Engineer: Which surface does this antibody Fv cover on its target, a DUF4325 domain-containing protein from Acinetobacter?

Target: MLEIKYDVAKEYYPRPMGRARKDGLHSGERFREEVLLPFFQSLKTNPNQILVLDFNGISTAGSSYLEESFGGLIRKNGYRKSDLNRHLKIVVDDDLKELITDRIEKYINDAESKVK

Starting design: VH: EVQLVQSGAEVKKPGSSVKVSCKASGGSSDNNIISWVRQAPGQGLEWMGVINIVDGGTDYAQKFQGRVTITADESTSTAYMELSSLRSEDTAVYYCARHLEGIFLPILGYWGQGTLVTVSS VL: NFMLTQPHSVSESPGKTVTISCTRSSGSSSYSPVQWYQQRPGSAPTTVIYRYDRRPSGVPDRFSGSIDSSSNSASLTISGLKTEDEADYYCQSYDTSTEEIVFGGGTKLTVL

Analyst: Mainly a helix and the loop after it, with hydrophobic Val35, Pro38 and Phe39 beside polar Gln41, Lys44, Thr45 and Asn46. Every structure and binding outcome here is computed, not measured. Binder residues carry H: or L: for the heavy or light chain, target residues have no prefix, and numbering runs sequentially along each chain.

Engineer: Each mutant is compared with the template, the best design so far. How does H:I33Y/L:E99G fare?

Analyst: H:Ile33 in CDR-H1 grazes Asn46, while L:Glu99 in CDR-L3 lies against Gln41 and forms a salt bridge with Lys44. The mutant ranks far lower, with no reliable pose. Losing the charge pair may be responsible, but the two edits cannot be separated.

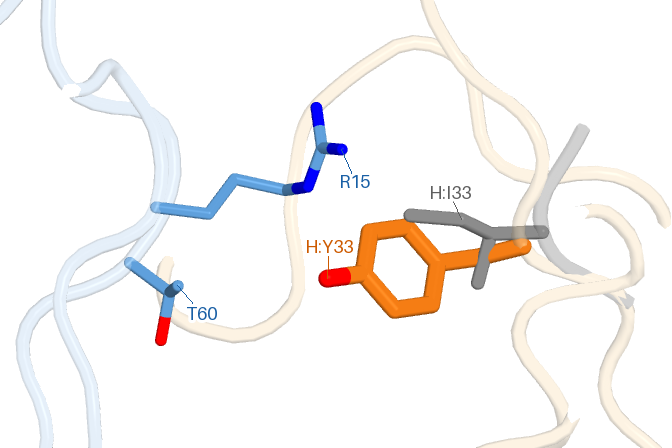
H:I33Y is shown with the old side chain gray, the new one orange, and target residues Arg15 and Thr60 blue. Throughout, dashed lines are the polar contacts of just the one model drawn; the text counts only contacts that most of the models share.

Engineer: What about L:E99W alone, at that contact with Gln41 and Lys44?

Analyst: It is predicted to diminish binding sharply, and the Fv has no convincing placement. Tryptophan is bulky and neutral, so it probably cannot replace a carboxylate beside lysine.

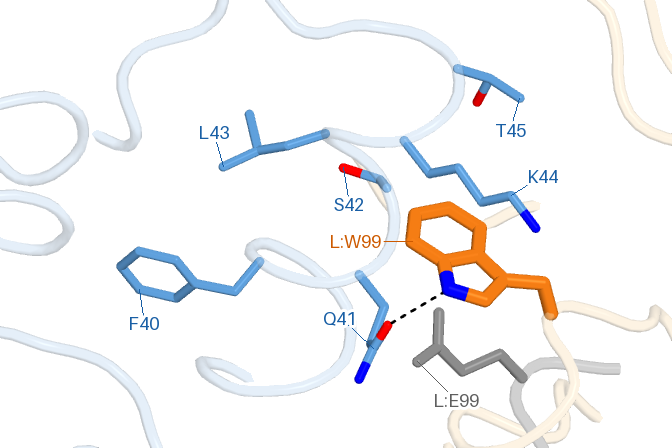
L:E99W appears with the target stretch from Phe40 to Thr45.

Engineer: And H:I33L/L:S29I?

Analyst: H:Ile33 only brushes Asn46, as L:Ser29 in CDR-L1 does Glu33. The pair is computed to be strongly unfavorable, leaving the pose uncertain. Such faint contacts do not explain so large a drop.

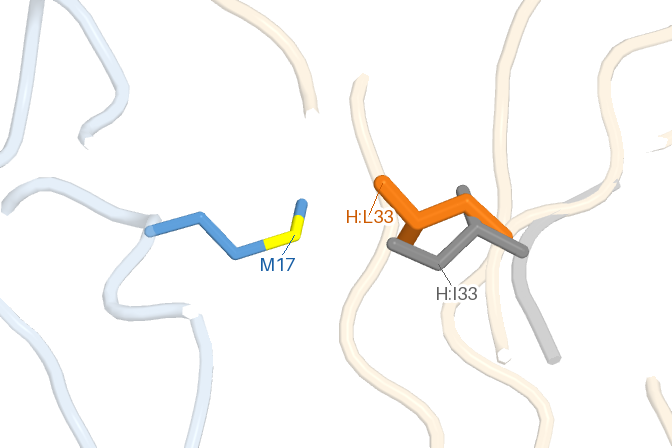
H:I33L is drawn with target Met17.

Engineer: What does H:N52Y do?

Analyst: H:Asn52 in CDR-H2 hydrogen-bonds to Asn46 and the backbone of Thr45. With tyrosine, the Fv is much less likely to bind, by the model. No dependable pose emerges, presumably because a long ring cannot reproduce the bonds of a short amide.

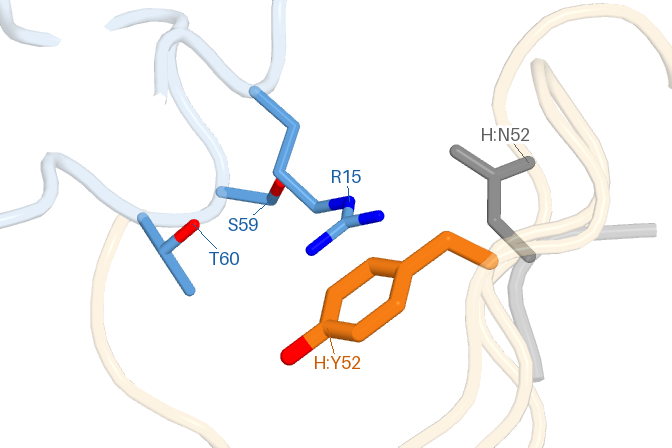
H:N52Y is shown with target Arg15, Ser59 and Thr60.

Engineer: How about H:D59M/L:E99D?

Analyst: H:Asp59 in CDR-H2 and L:Glu99 both form salt bridges with Lys44. This mutant is predicted to be very harmful and has no trustworthy pose. One acid is removed and the other shortened, which may leave the lysine without a partner.

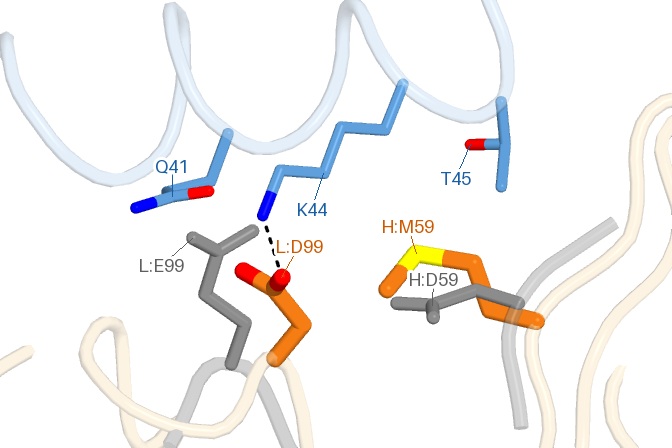
H:D59M/L:E99D appears with target Gln41, Lys44 and Thr45.

Engineer: And H:D59N/L:Y52R?

Analyst: H:Asp59 pairs with Lys44, and L:Tyr52 in CDR-L2 skims Arg30 and Glu34. The mutant ranks lower. The Fv sits differently, with H:Asn59 making no lasting contact and L:Arg52 just reaching Asp94 and Asp95. Both edits make the binder more positive, which might disfavor a site bearing Arg30 and Lys44.

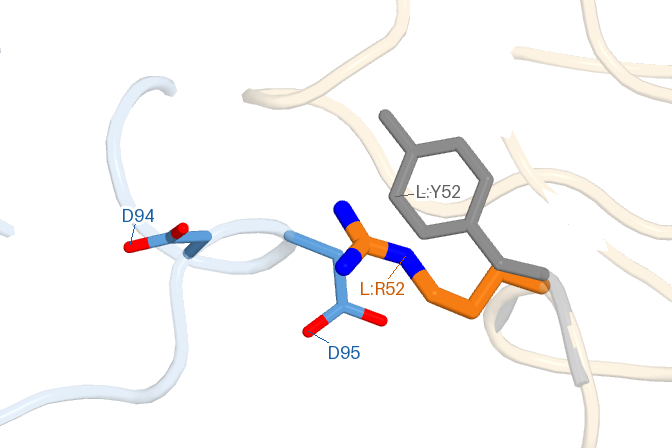
L:Y52R is drawn with target Asp94 and Asp95.

Engineer: What happens with L:T96Q?

Analyst: L:Thr96 in CDR-L3 rests on Leu37 and Gln41, and its backbone hydrogen-bonds to Gln41. The edit is computed to be highly unfavorable, with no clear placement. Glutamine may be too long for a spot where the backbone comes so near the helix.

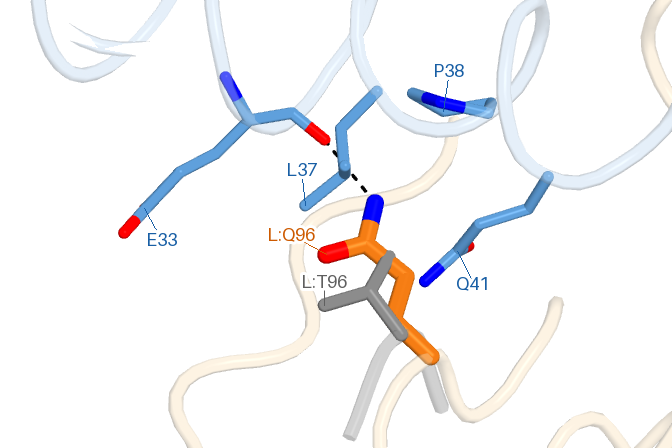
L:T96Q is shown with target Glu33, Leu37, Pro38 and Gln41.

Engineer: H:I33H/L:E99S changes the light touch on Asn46 and the contact with Gln41 and Lys44. What follows?

Analyst: Predicted binding is greatly diminished, and the pose is unresolved. Serine lacks glutamate's reach and charge, a plausible cause, though the histidine may contribute.

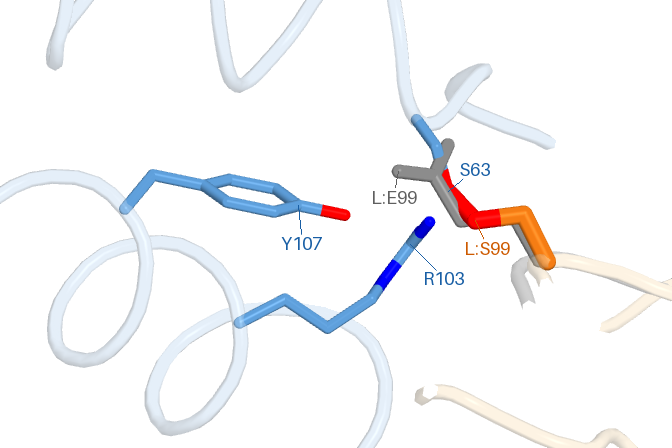
L:E99S appears with target Ser63, Arg103 and Tyr107.

Engineer: What about H:G57I?

Analyst: H:Gly57 in CDR-H2 scarcely meets Thr45. The edit is predicted to boost binding, and this mutant becomes the template. Isoleucine lies against Thr45 and Pro47, probably covering nonpolar surface that glycine leaves open. Elsewhere, L:Arg51 gains packing against Glu11 and a hydrogen bond to its backbone.

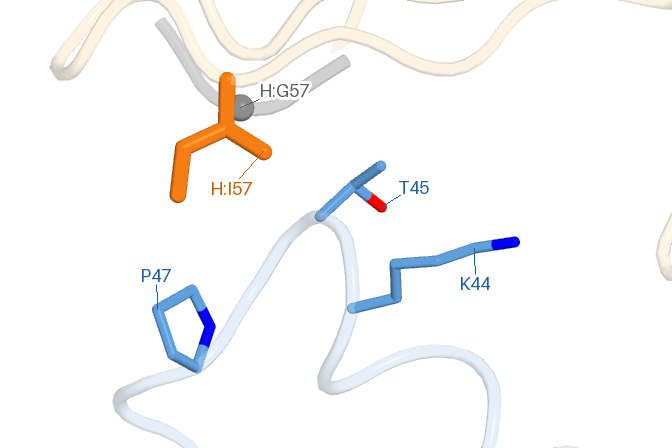
H:G57I is drawn with target Lys44, Thr45 and Pro47.

Engineer: And H:D59L/L:S30G?

Analyst: H:Asp59 still pairs with Lys44, while L:Ser30 in CDR-L1 has no stable contact. This mutant ranks higher, so both edits join the template. H:Leu59 gives up the salt bridge and leans on Thr45, and L:Gly30 grazes Glu33. L:Tyr31 gains a hydrogen bond to Arg21, L:Thr96 adds packing with Pro38, and L:Glu99 with Lys44.

Leucine may suit the threonine's methyl group while L:Glu99 satisfies the lysine. Neither edit can be credited alone, and the earlier methionine and asparagine at this position also come paired with other edits.

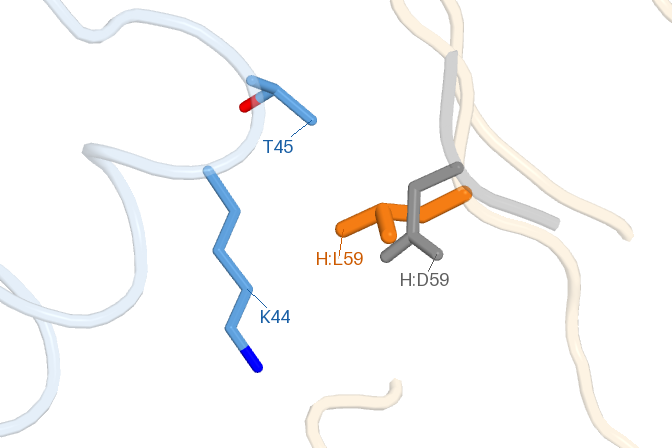
H:D59L is shown with target Lys44 and Thr45.

Engineer: How does H:N31I/L:R54L compare?

Analyst: H:Asn31 in CDR-H1 brushes Leu2 and Asn46, and L:Arg54 in CDR-L2 hydrogen-bonds to the backbone of Lys10. The pair is predicted to be harmless but no better, so the template stays. H:Ile31 settles against Leu2, L:Leu54 loses steady contact, and L:Ser71 gains a hydrogen bond to Arg21. Gains and losses may cancel, or all may be minor.

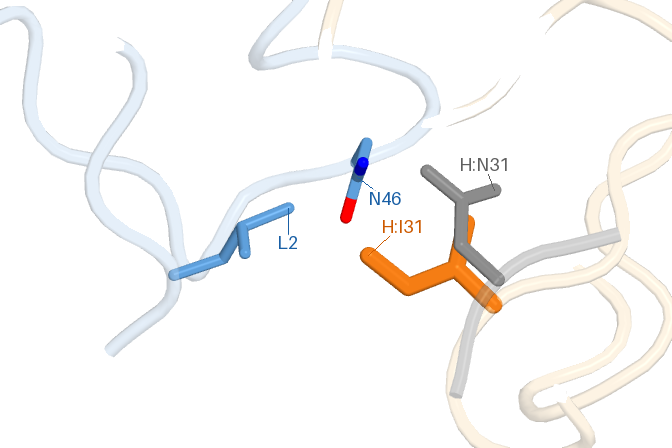
H:N31I appears with target Leu2 and Asn46.

Engineer: What does L:E99D do by itself?

Analyst: L:Glu99 now lies against Gln41 and Lys44, keeping its salt bridge. With aspartate, the mutant is far less likely to bind, by the model. The pose changes, and L:Asp99 merely skims Ser63. The charge is the same but the side chain is one carbon shorter, which suggests that reach matters.

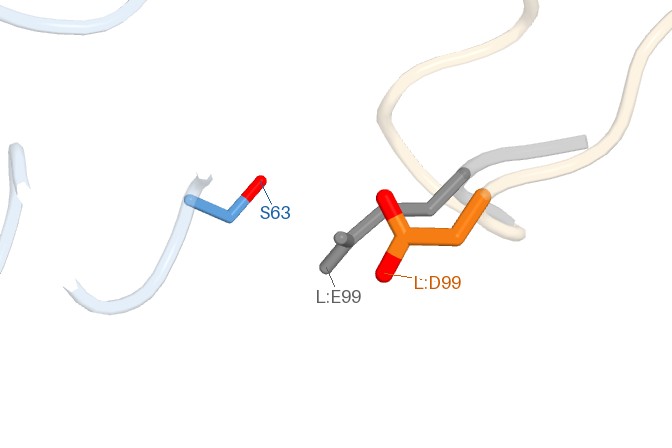
L:E99D is drawn with target Ser63.

Engineer: And H:I57L/H:F104L?

Analyst: H:Ile57 rests on Thr45, and H:Phe104 in CDR-H3 nestles among Val35, Pro38, Phe39 and Leu51. The mutant ranks far lower. The Fv shifts, putting H:Leu57 on Met17 and H:Leu104 on Thr60, Ala61 and Leu99. Leucine may fill the hydrophobic patch less well than the ring, although either edit could be responsible.

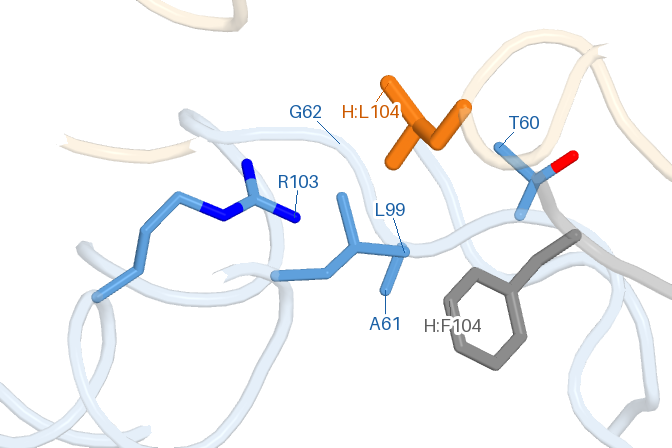
H:F104L is shown with target Thr60, Ala61, Gly62, Leu99 and Arg103.

Engineer: What about H:N31Q/L:R51Y?

Analyst: H:Asn31 lightly touches Leu2 and Asn46, and L:Arg51 in CDR-L2 forms a salt bridge with Glu11. The change is computed to be about neutral and is not kept. H:Gln31 lies against Leu2, L:Tyr51 hydrogen-bonds to Tyr6, and L:Tyr31 loses its bond to Arg21. The new contacts may make up for the old.

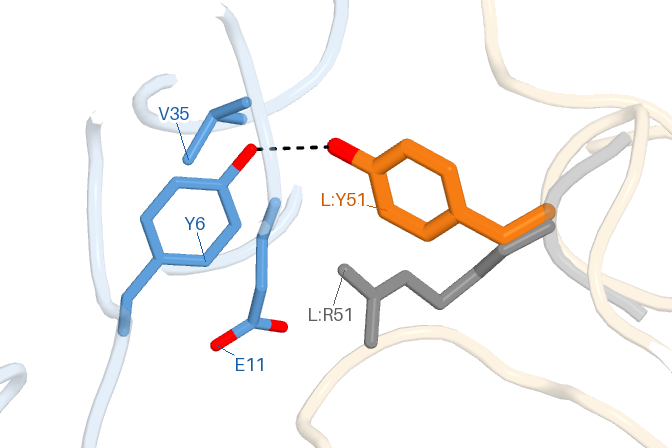
L:R51Y appears with target Tyr6, Glu11 and Val35.

Engineer: How does H:D55E fare?

Analyst: H:Asp55 in CDR-H2 grazes Thr45 and Pro47. The edit is predicted to be helpful and enters the template. The longer glutamate also brushes Asn48, while L:Tyr31 loses its packing and hydrogen bond with Arg21. These contacts do not clearly explain the gain.

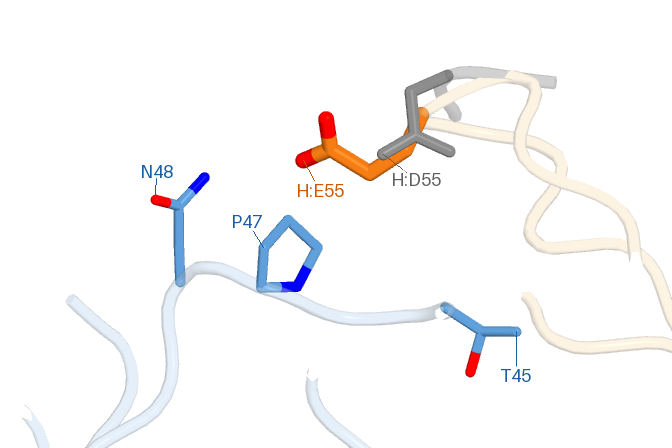
H:D55E is drawn with target Thr45, Pro47 and Asn48.

Engineer: Which design is best overall?

Analyst: The one carrying H:D55E/H:G57I/H:D59L/L:S30G. It ranks far higher than the start, and its interface is confidently predicted.

Final design: VH: EVQLVQSGAEVKKPGSSVKVSCKASGGSSDNNIISWVRQAPGQGLEWMGVINIVEGITLYAQKFQGRVTITADESTSTAYMELSSLRSEDTAVYYCARHLEGIFLPILGYWGQGTLVTVSS VL: NFMLTQPHSVSESPGKTVTISCTRSSGSSGYSPVQWYQQRPGSAPTTVIYRYDRRPSGVPDRFSGSIDSSSNSASLTISGLKTEDEADYYCQSYDTSTEEIVFGGGTKLTVL

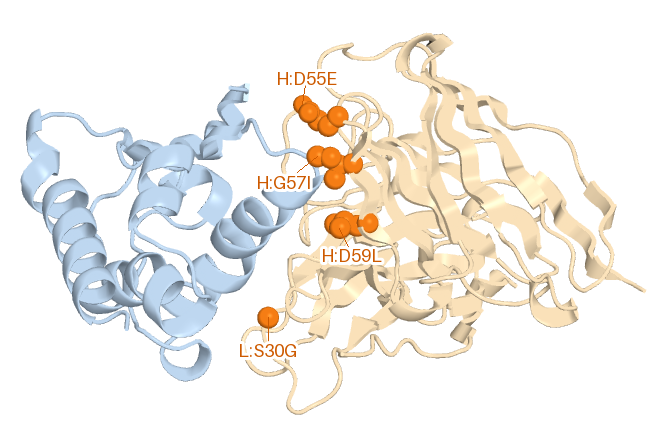
The whole final complex shows the target in pale blue, the binder in pale orange, and side chains that differ from the start as orange spheres.

Engineer: So what does this target want from a binder?

Analyst: Along the helix, the predictions favor L:Glu99, an acid long enough to reach Lys44, and compact L:Thr96 against Leu37, Pro38 and Gln41. Aromatic H:Phe104 covers the hydrophobic patch, though no single edit isolates its role. L:Tyr94 and H:Leu105 also cover Pro38 but are untested.

Where the helix runs into the loop, they favor small, polar H:Asn52 bonding to the Thr45 backbone, hydrophobic H:Ile57 on Thr45 and Pro47, and the longer acid H:Glu55. Nonpolar H:Leu59 is favored together with L:Gly30, so one acid appears to be enough for Lys44. H:Asn31, L:Arg51 and L:Arg54 seem tolerant of change.

The predictions argue against shortening or neutralizing L:Glu99 and against enlarging H:Asn52 or L:Thr96. They also suggest caution at H:Phe104 and H:Ile33, where every replacement ranks far lower, though always alongside a second edit.